The target is an acyl-CoA synthetase, or possibly one domain of it, from a Rhodospirillaceae bacterium. The site is a surface of beta strands bordered by helical segments and a loop.

Target sequence: MATIGELAKLVRSKNAGPFVMTIDIMFADQETYDTVKSSGILNRQMVSNIYNMSENQVQFFEVDNCYAFKISIPRPNFQGDIKDSDSHAGQQYAPFIEIEVPGT

Starting minibinder, 82 residues: SRRRRLVVIAAWVLLQQVDAGEMGAFNRAIRVLKRALEAQTPEEVVRRAVDTFAEAVGMSDEERERTFREIMRQFRELEAAQ

Computed backbone of the complex, before any changes:
Amino acid sequence: MATIGELAKLVRSKNAGPFVMTIDIMFADQETYDTVKSSGILNRQMVSNIYNMSENQVQFFEVDNCYAFKISIPRPNFQGDIKDSDSHAGQQYAPFIEIEVPGT
Amino acid sequence: SRRRRLVVIAAWVLLQQVDAGEMGAFNRAIRVLKRALEAQTPEEVVRRAVDTFAEAVGMSDEERERTFREIMRQFRELEAAQ
Repeated sequence: MATIGELAKLVRSKNAGPFVMTIDIMFADQETYDTVKSSGILNRQMVSNIYNMSENQVQFFEVDNCYAFKISIPRPNFQGDIKDSDSHAGQQYAPFIEIEVPGT
Repeated sequence: SRRRRLVVIAAWVLLQQVDAGEMGAFNRAIRVLKRALEAQTPEEVVRRAVDTFAEAVGMSDEERERTFREIMRQFRELEAAQ
């Protein structure tokens, strides 16, 4: 099986203000995107499990127009908080890279 | 197609500007873009989509112009590679 990191053109995370971060997962073509989407491996519940939060804290969008998934969650630590080891949220995408996609 | 590629690029650049709660504004901008593609140049279409999004989310004039230029840059780059 192939992983999200192997299939995606781009996986990134960033801040969306001081209290929210986003993860974008984009694919280079419709076929790859459709394969990942139809597998069901990426969904709201999976994101909530990764970050140990309830599903109602997760925004999860399938953006067909640009072959992307957009995910928004509350930051585990506020940007600039003394506990915040990743103040720009640049490495928060790491849990997604190793996810194996069924049917690949 | 040239139209599909413009939609993909514009959607990707705009999506990177979406914060929490702004997917509605994003979706409206993409609908504007798709409608305008029937009758307008790529530059005109992208301008309308960017303006629609920028007005809905309160984007500064500088951010709005940067967003427009980036979409057009990527689109022209893609066309030149053909």

However plausible, all structures and binding effects here were computed, not measured. Each design added two binder mutations to the parent sequence, meaning the best design so far.

## Design 1

Tryptophan 12 to lysine and methionine 23 to phenylalanine replaced residues touching target Met26 and Cys66, and Phe61, respectively. When they were modeled, the complex was destabilized. No reliable pose emerged, perhaps because lysine brought positive charge to a partly nonpolar patch.

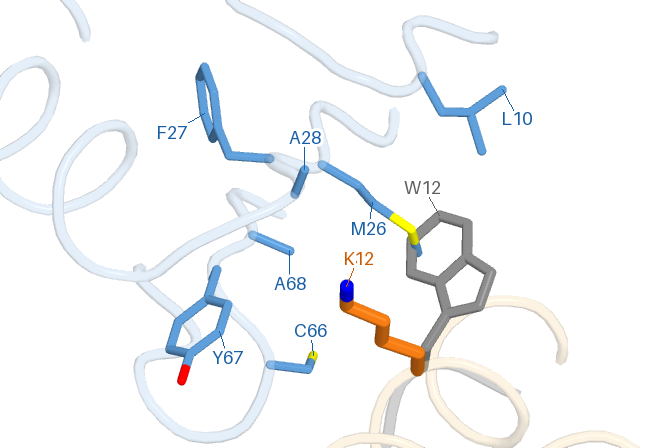
Tryptophan 12 to lysine, with the old side chain gray, the new one orange and target residues, including Met26 and Cys66, blue. Dashes in these pictures mark polar contacts in a single prediction; only those that persist from model to model count as bonds in the text.

## Design 2

Tryptophan 12 to valine removed the ring against target Met26 and Cys66, and phenylalanine 26 to leucine the one against Val63. Relative to the parent sequence, this was predicted to bind far worse. The binder's placement was uncertain; valine may have lacked the necessary reach.

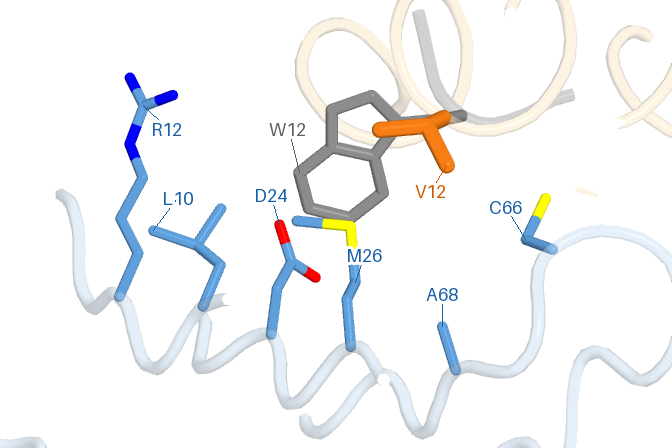
Tryptophan 12 to valine, near target Met26 and Cys66.

## Design 3

Alanine 11 to aspartate altered a contact with target Asn65 and Cys66, alongside tryptophan 12 to valine beside Met26. The binder ended up with much weaker predicted binding and no dependable pose. Burying a charge could have compounded the loss of the ring.

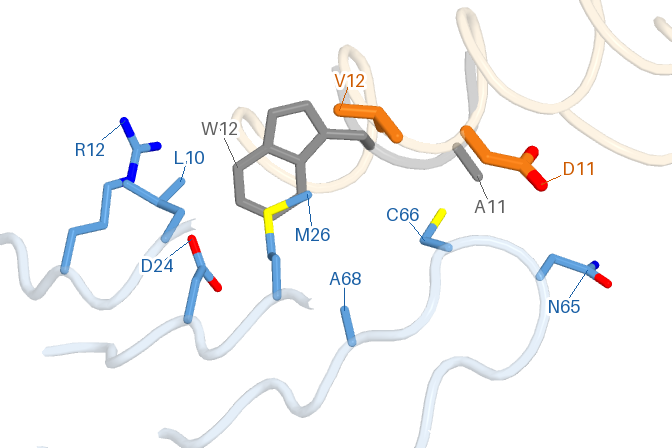
Alanine 11 to aspartate and tryptophan 12 to valine, by target Met26, Asn65 and Cys66.

## Design 4

Tryptophan 12 to isoleucine, beside target Met26, accompanied leucine 15 to aspartate. The leucine had nestled against target Val63, Cys66 and Lys70. In modeling, the pair seemed to hurt binding badly. The geometry was unresolved, but aspartate probably suited that nonpolar packing poorly.

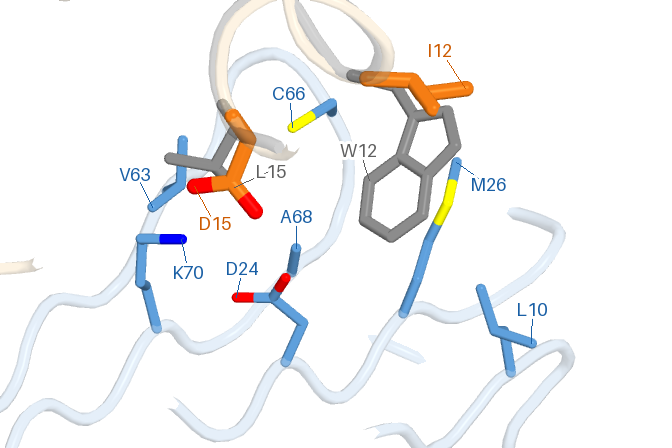
Tryptophan 12 to isoleucine and leucine 15 to aspartate, overlaid on the earlier pose near target Met26 and Val63.

## Design 5

Valine 8 to serine changed a residue resting on target Tyr67, and glycine 21 to threonine a loop residue grazing Gln59. Together they appeared unfavorable to predicted binding. No clear pose resulted, though serine plausibly offered the aromatic ring too little nonpolar surface.

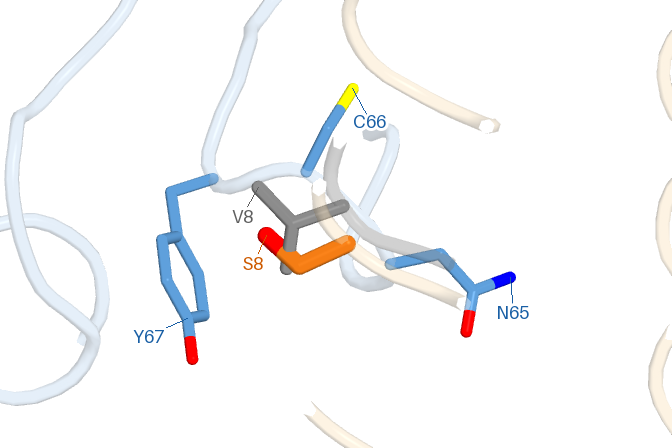
Valine 8 to serine, beside target Tyr67.

## Design 6

Valine 7 to glutamine and aspartate 19 to arginine replaced residues touching target Asn65 and Ala16, respectively. When they were modeled, the complex was strongly destabilized. Without a trustworthy structure, repulsion between the arginine and nearby target Lys14 was only a possibility.

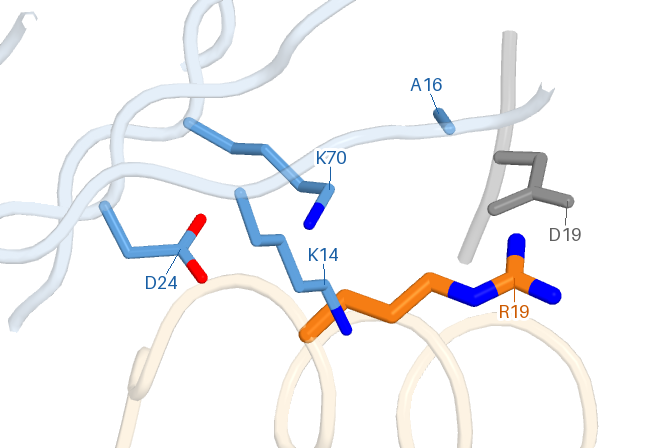
Aspartate 19 to arginine, overlaid on the earlier pose near target Lys14 and Ala16.

## Design 7

Alanine 11 to tryptophan and methionine 23 to tryptophan enlarged residues lying against target Asn65 and Cys66, and Phe61, respectively. Relative to the parent sequence, far worse binding was expected. The binder could not be placed reliably, and crowding by either ring may have been responsible.

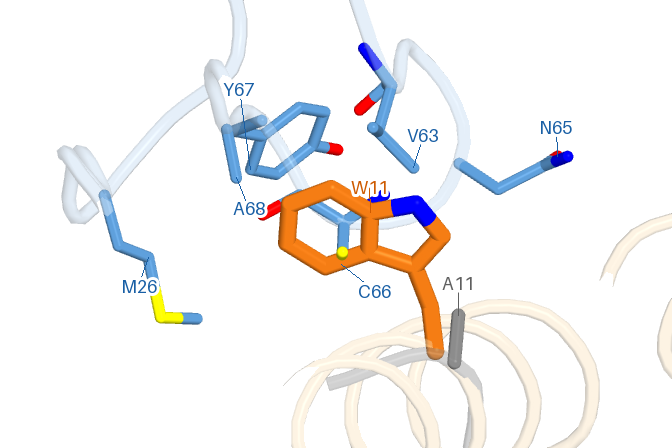
Alanine 11 to tryptophan, superimposed on the earlier pose beside target Asn65 and Cys66.

## Design 8

Valine 8 to glutamine, at the contact with target Tyr67, came with glutamine 16 to tryptophan, at a backbone hydrogen bond to Lys14. The binder ended up binding worse in the prediction. Its pose was too uncertain for contacts to explain why.

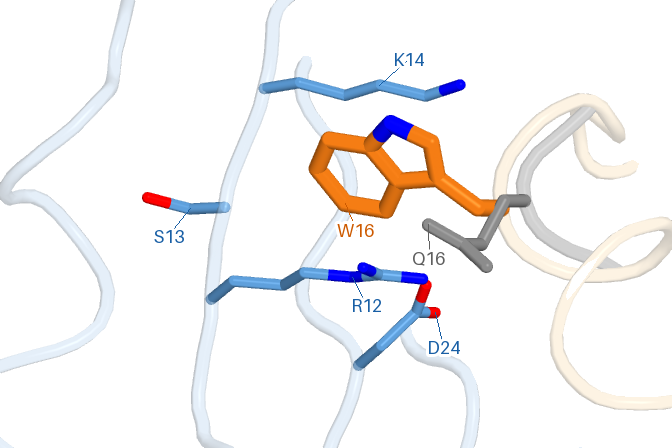
Glutamine 16 to tryptophan, near target Arg12 and Lys14.

## Design 9

Leucine 15 to glutamate and phenylalanine 26 to tyrosine changed two residues that both touched target Val63. By computation, they seemed to hurt binding severely. No convincing pose appeared; as in design 4, an acid replacing binder Leu15 was a likely cause.

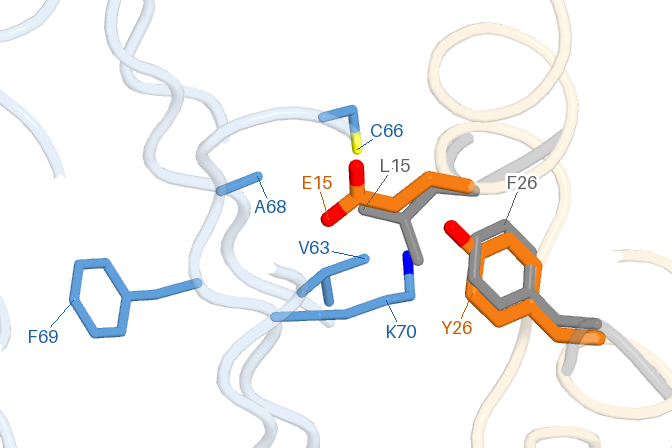
Leucine 15 to glutamate and phenylalanine 26 to tyrosine, overlaid on the earlier pose near target Val63 and Lys70.

## Design 10

Glutamine 16 to leucine and valine 18 to alanine changed residues with backbone hydrogen bonds to target Lys14 and Lys70, respectively; the valine also leaned on Lys70. The pair appeared favorable to predicted binding and was carried forward.

Both backbone bonds survived, and binder Leu16 added packing against target Leu10, Arg12 and Met26. Binder Ala20 gained target Phe61 and binder Met23 gained Lys70, while binder Val7, Trp12 and Ala18 lost packing on Asn65, Met26 and Lys70, respectively. Leucine's nonpolar coverage plausibly helped, though neither mutation was tested alone.

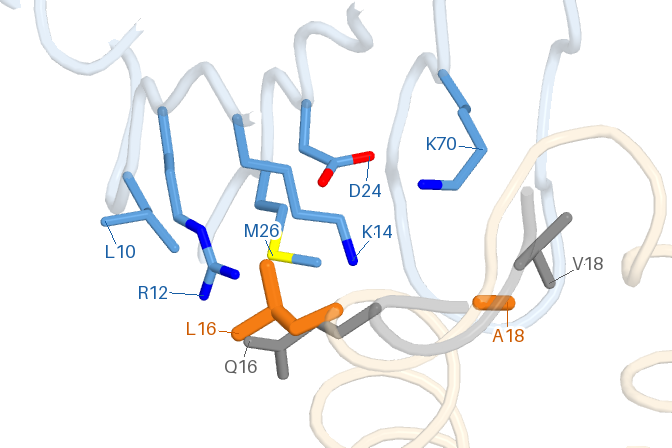
Glutamine 16 to leucine and valine 18 to alanine, with target Leu10, Arg12, Met26 and Lys70.

## Design 11

Leucine 16 to aspartate changed that new contact with target Leu10, Arg12 and Met26. Aspartate 19 to methionine replaced a residue touching target Ala16 and salt-bridged to Lys14. When both were modeled, the complex was greatly destabilized. The pose became unreliable, possibly through losing both packing and charge pairing.

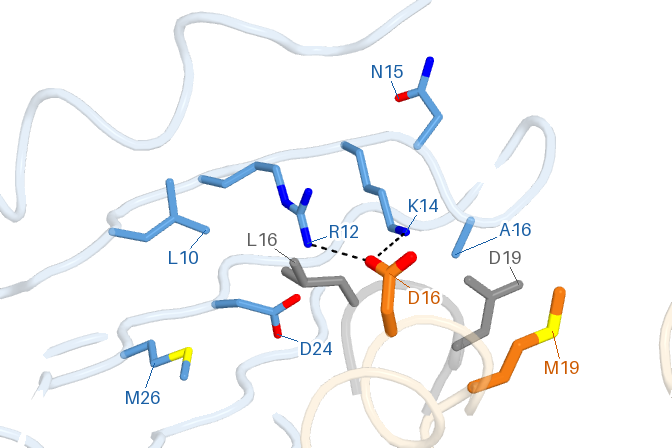
Leucine 16 to aspartate and aspartate 19 to methionine, near target Leu10, Lys14 and Ala16.

## Design 12

Phenylalanine 26 to valine shortened a residue touching target Val63, while leucine 78 to alanine changed a fourth-helix residue without lasting target contact. Relative to the parent sequence, this was predicted to bind better, and both were kept.

Neither new residue touched the target consistently. Binder Trp12 regained target Met26 as binder Leu15 lost it, an exchange that did not explain the gain.

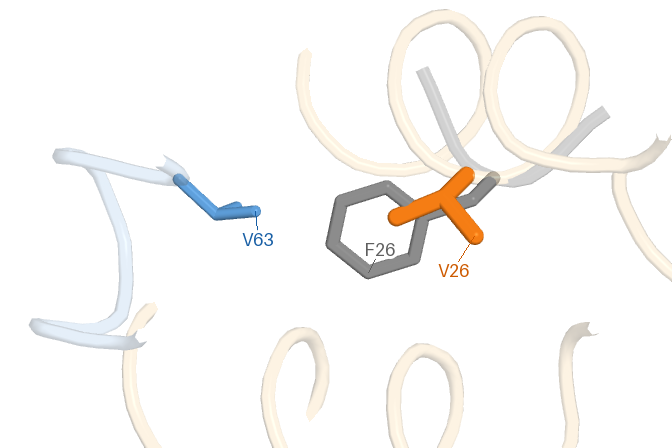
Phenylalanine 26 to valine, beside target Val63.

## Design 13

Valine 8 to glutamate altered packing against target Cys66 and Tyr67, and alanine 18 to leucine enlarged a residue backbone-bonded to Lys70. The binder ended up with far poorer predicted binding. No credible pose remained; either the charge or the extra loop bulk could have interfered.

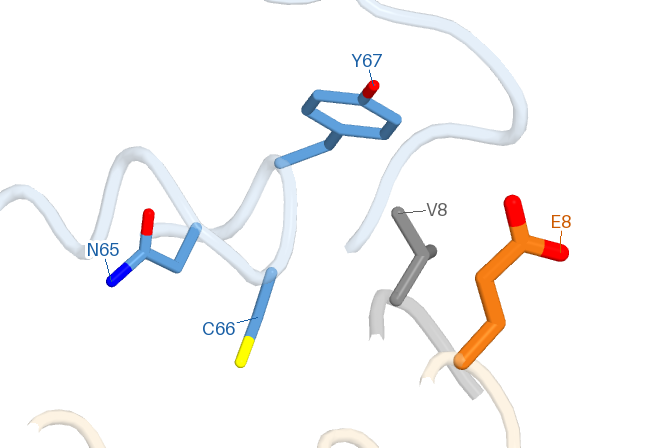
Valine 8 to glutamate, near target Cys66 and Tyr67.

## Design 14

Alanine 11 to phenylalanine and leucine 15 to tyrosine replaced residues touching target Cys66, the leucine also meeting Val63 and Lys70. In modeling, they seemed to hurt binding greatly. Placement was uncertain, but there was probably too little room for the rings.

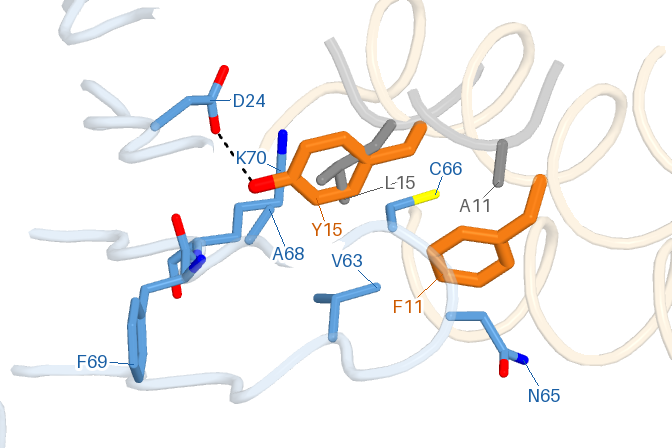
Alanine 11 to phenylalanine and leucine 15 to tyrosine, by target Val63, Cys66 and Lys70.

## Design 15

Valine 8 to arginine, at the contact with target Cys66 and Tyr67, accompanied alanine 25 to valine, where no stable contact existed. They appeared highly unfavorable to predicted binding. The pose was unresolved, though the result again suggested a nonpolar preference at binder position 8.

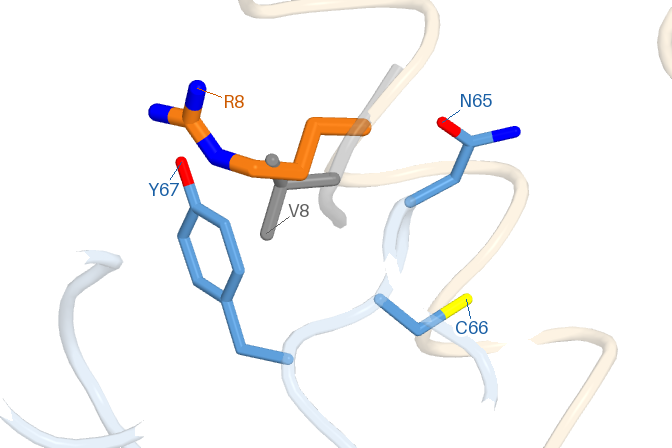
Valine 8 to arginine, near target Cys66 and Tyr67.

## Design 16

Leucine 16 to asparagine changed a residue packed against target Leu10, Arg12 and Asp24, and isoleucine 30 to methionine one against Asn65. When they were modeled, the complex was destabilized.

Binder Met30 still touched Asn65, and Asn16 hydrogen-bonded to target Arg12 but lost Leu10 and Asp24. The binder shifted, gaining some contacts while its Val8 left target Tyr67 and its hold on Lys70 loosened. The new contacts apparently could not compensate.

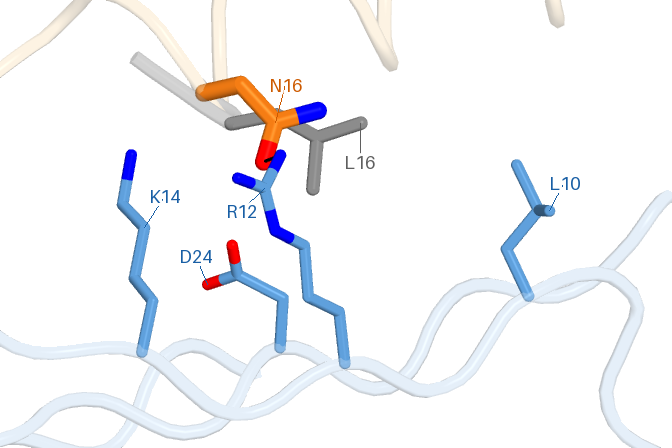
Leucine 16 to asparagine, among target Leu10, Arg12, Lys14 and Asp24.

## Design 17

Tryptophan 12 to glutamine replaced a ring lying on target Leu10 and Met26, and glycine 21 to serine changed a loop residue with no persistent contact. Relative to the parent sequence, this was predicted to bind far better, and both were carried forward.

Binder Gln12 packed against target Met26 and Cys66 and hydrogen-bonded to Lys9 and the backbones of Phe27 and Cys66. Binder Met23 gained target Val63, while binder Ala11 lost Cys66. Glutamine's amide, both donor and acceptor, probably satisfied polar groups that tryptophan could not. Ser21 made no lasting contact, but may have contributed through the binder's loop shape.

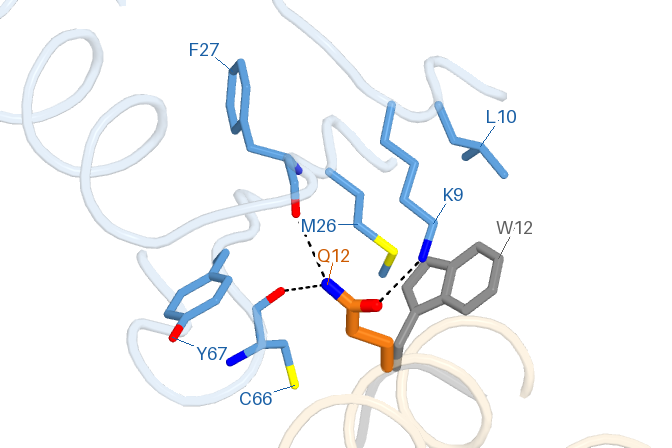
Tryptophan 12 to glutamine, with target Lys9, Met26, Phe27 and Cys66.

## Design 18

Glutamine 12 to tryptophan replaced the amide bonded to target Lys9, Phe27 and Cys66, while alanine 18 to glutamate changed the residue backbone-bonded to Lys70. The binder ended up with much worse predicted binding and no settled pose. Lost hydrogen bonds, a larger charged loop residue, or both may have been responsible.

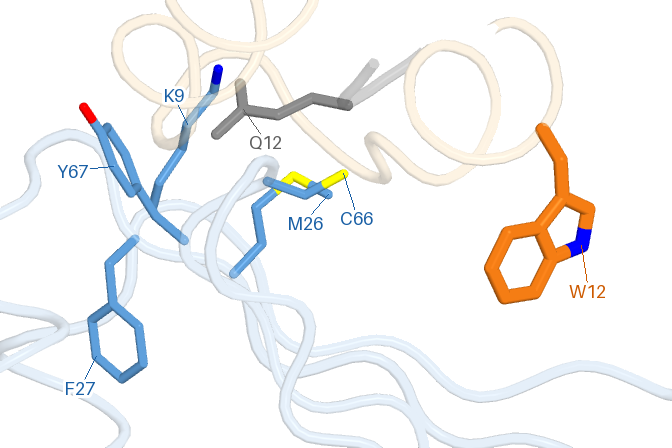
Glutamine 12 to tryptophan, overlaid on the earlier pose near target Lys9, Phe27 and Cys66.

## What the predictions favored

Design 17 was the best overall, with a confidently modeled interface and far better predicted binding than the start. It carried Gln12, Leu16, Ala18, Ser21, Val26 and Ala78.

Final sequence: SRRRRLVVIAAQVLLLQADASEMGAVNRAIRVLKRALEAQTPEEVVRRAVDTFAEAVGMSDEERERTFREIMRQFREAEAAQ

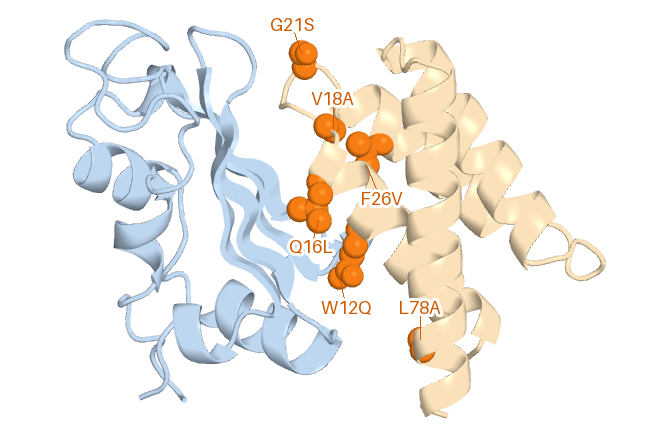
The final complex, with the target pale blue, the binder pale orange and side chains differing from the start as orange spheres.

Mutations came in pairs, so preferences at single positions remained inferences. The binder's first helix carried much of the interface. There the predictions favored nonpolar Val8 against target Tyr67, Leu15 against Val63, Cys66 and Lys70, and Leu16 against Leu10 and Met26, with a neutral amide at position 12 reaching target Lys9 and nearby backbone.

In the binder's loop, they favored a small residue at 18, backbone-bonded to target Lys70, and aspartate at 19. Binder Ala20 and Met23 covered target Phe61, while binder Ile30 and Lys34 met target Asn65.

The predictions argued against binders with polar or charged residues at 8, bulk or charge at 11 and 18, lysine or beta-branched residues at 12, acids or tyrosine at 15, and short polar residues at 16.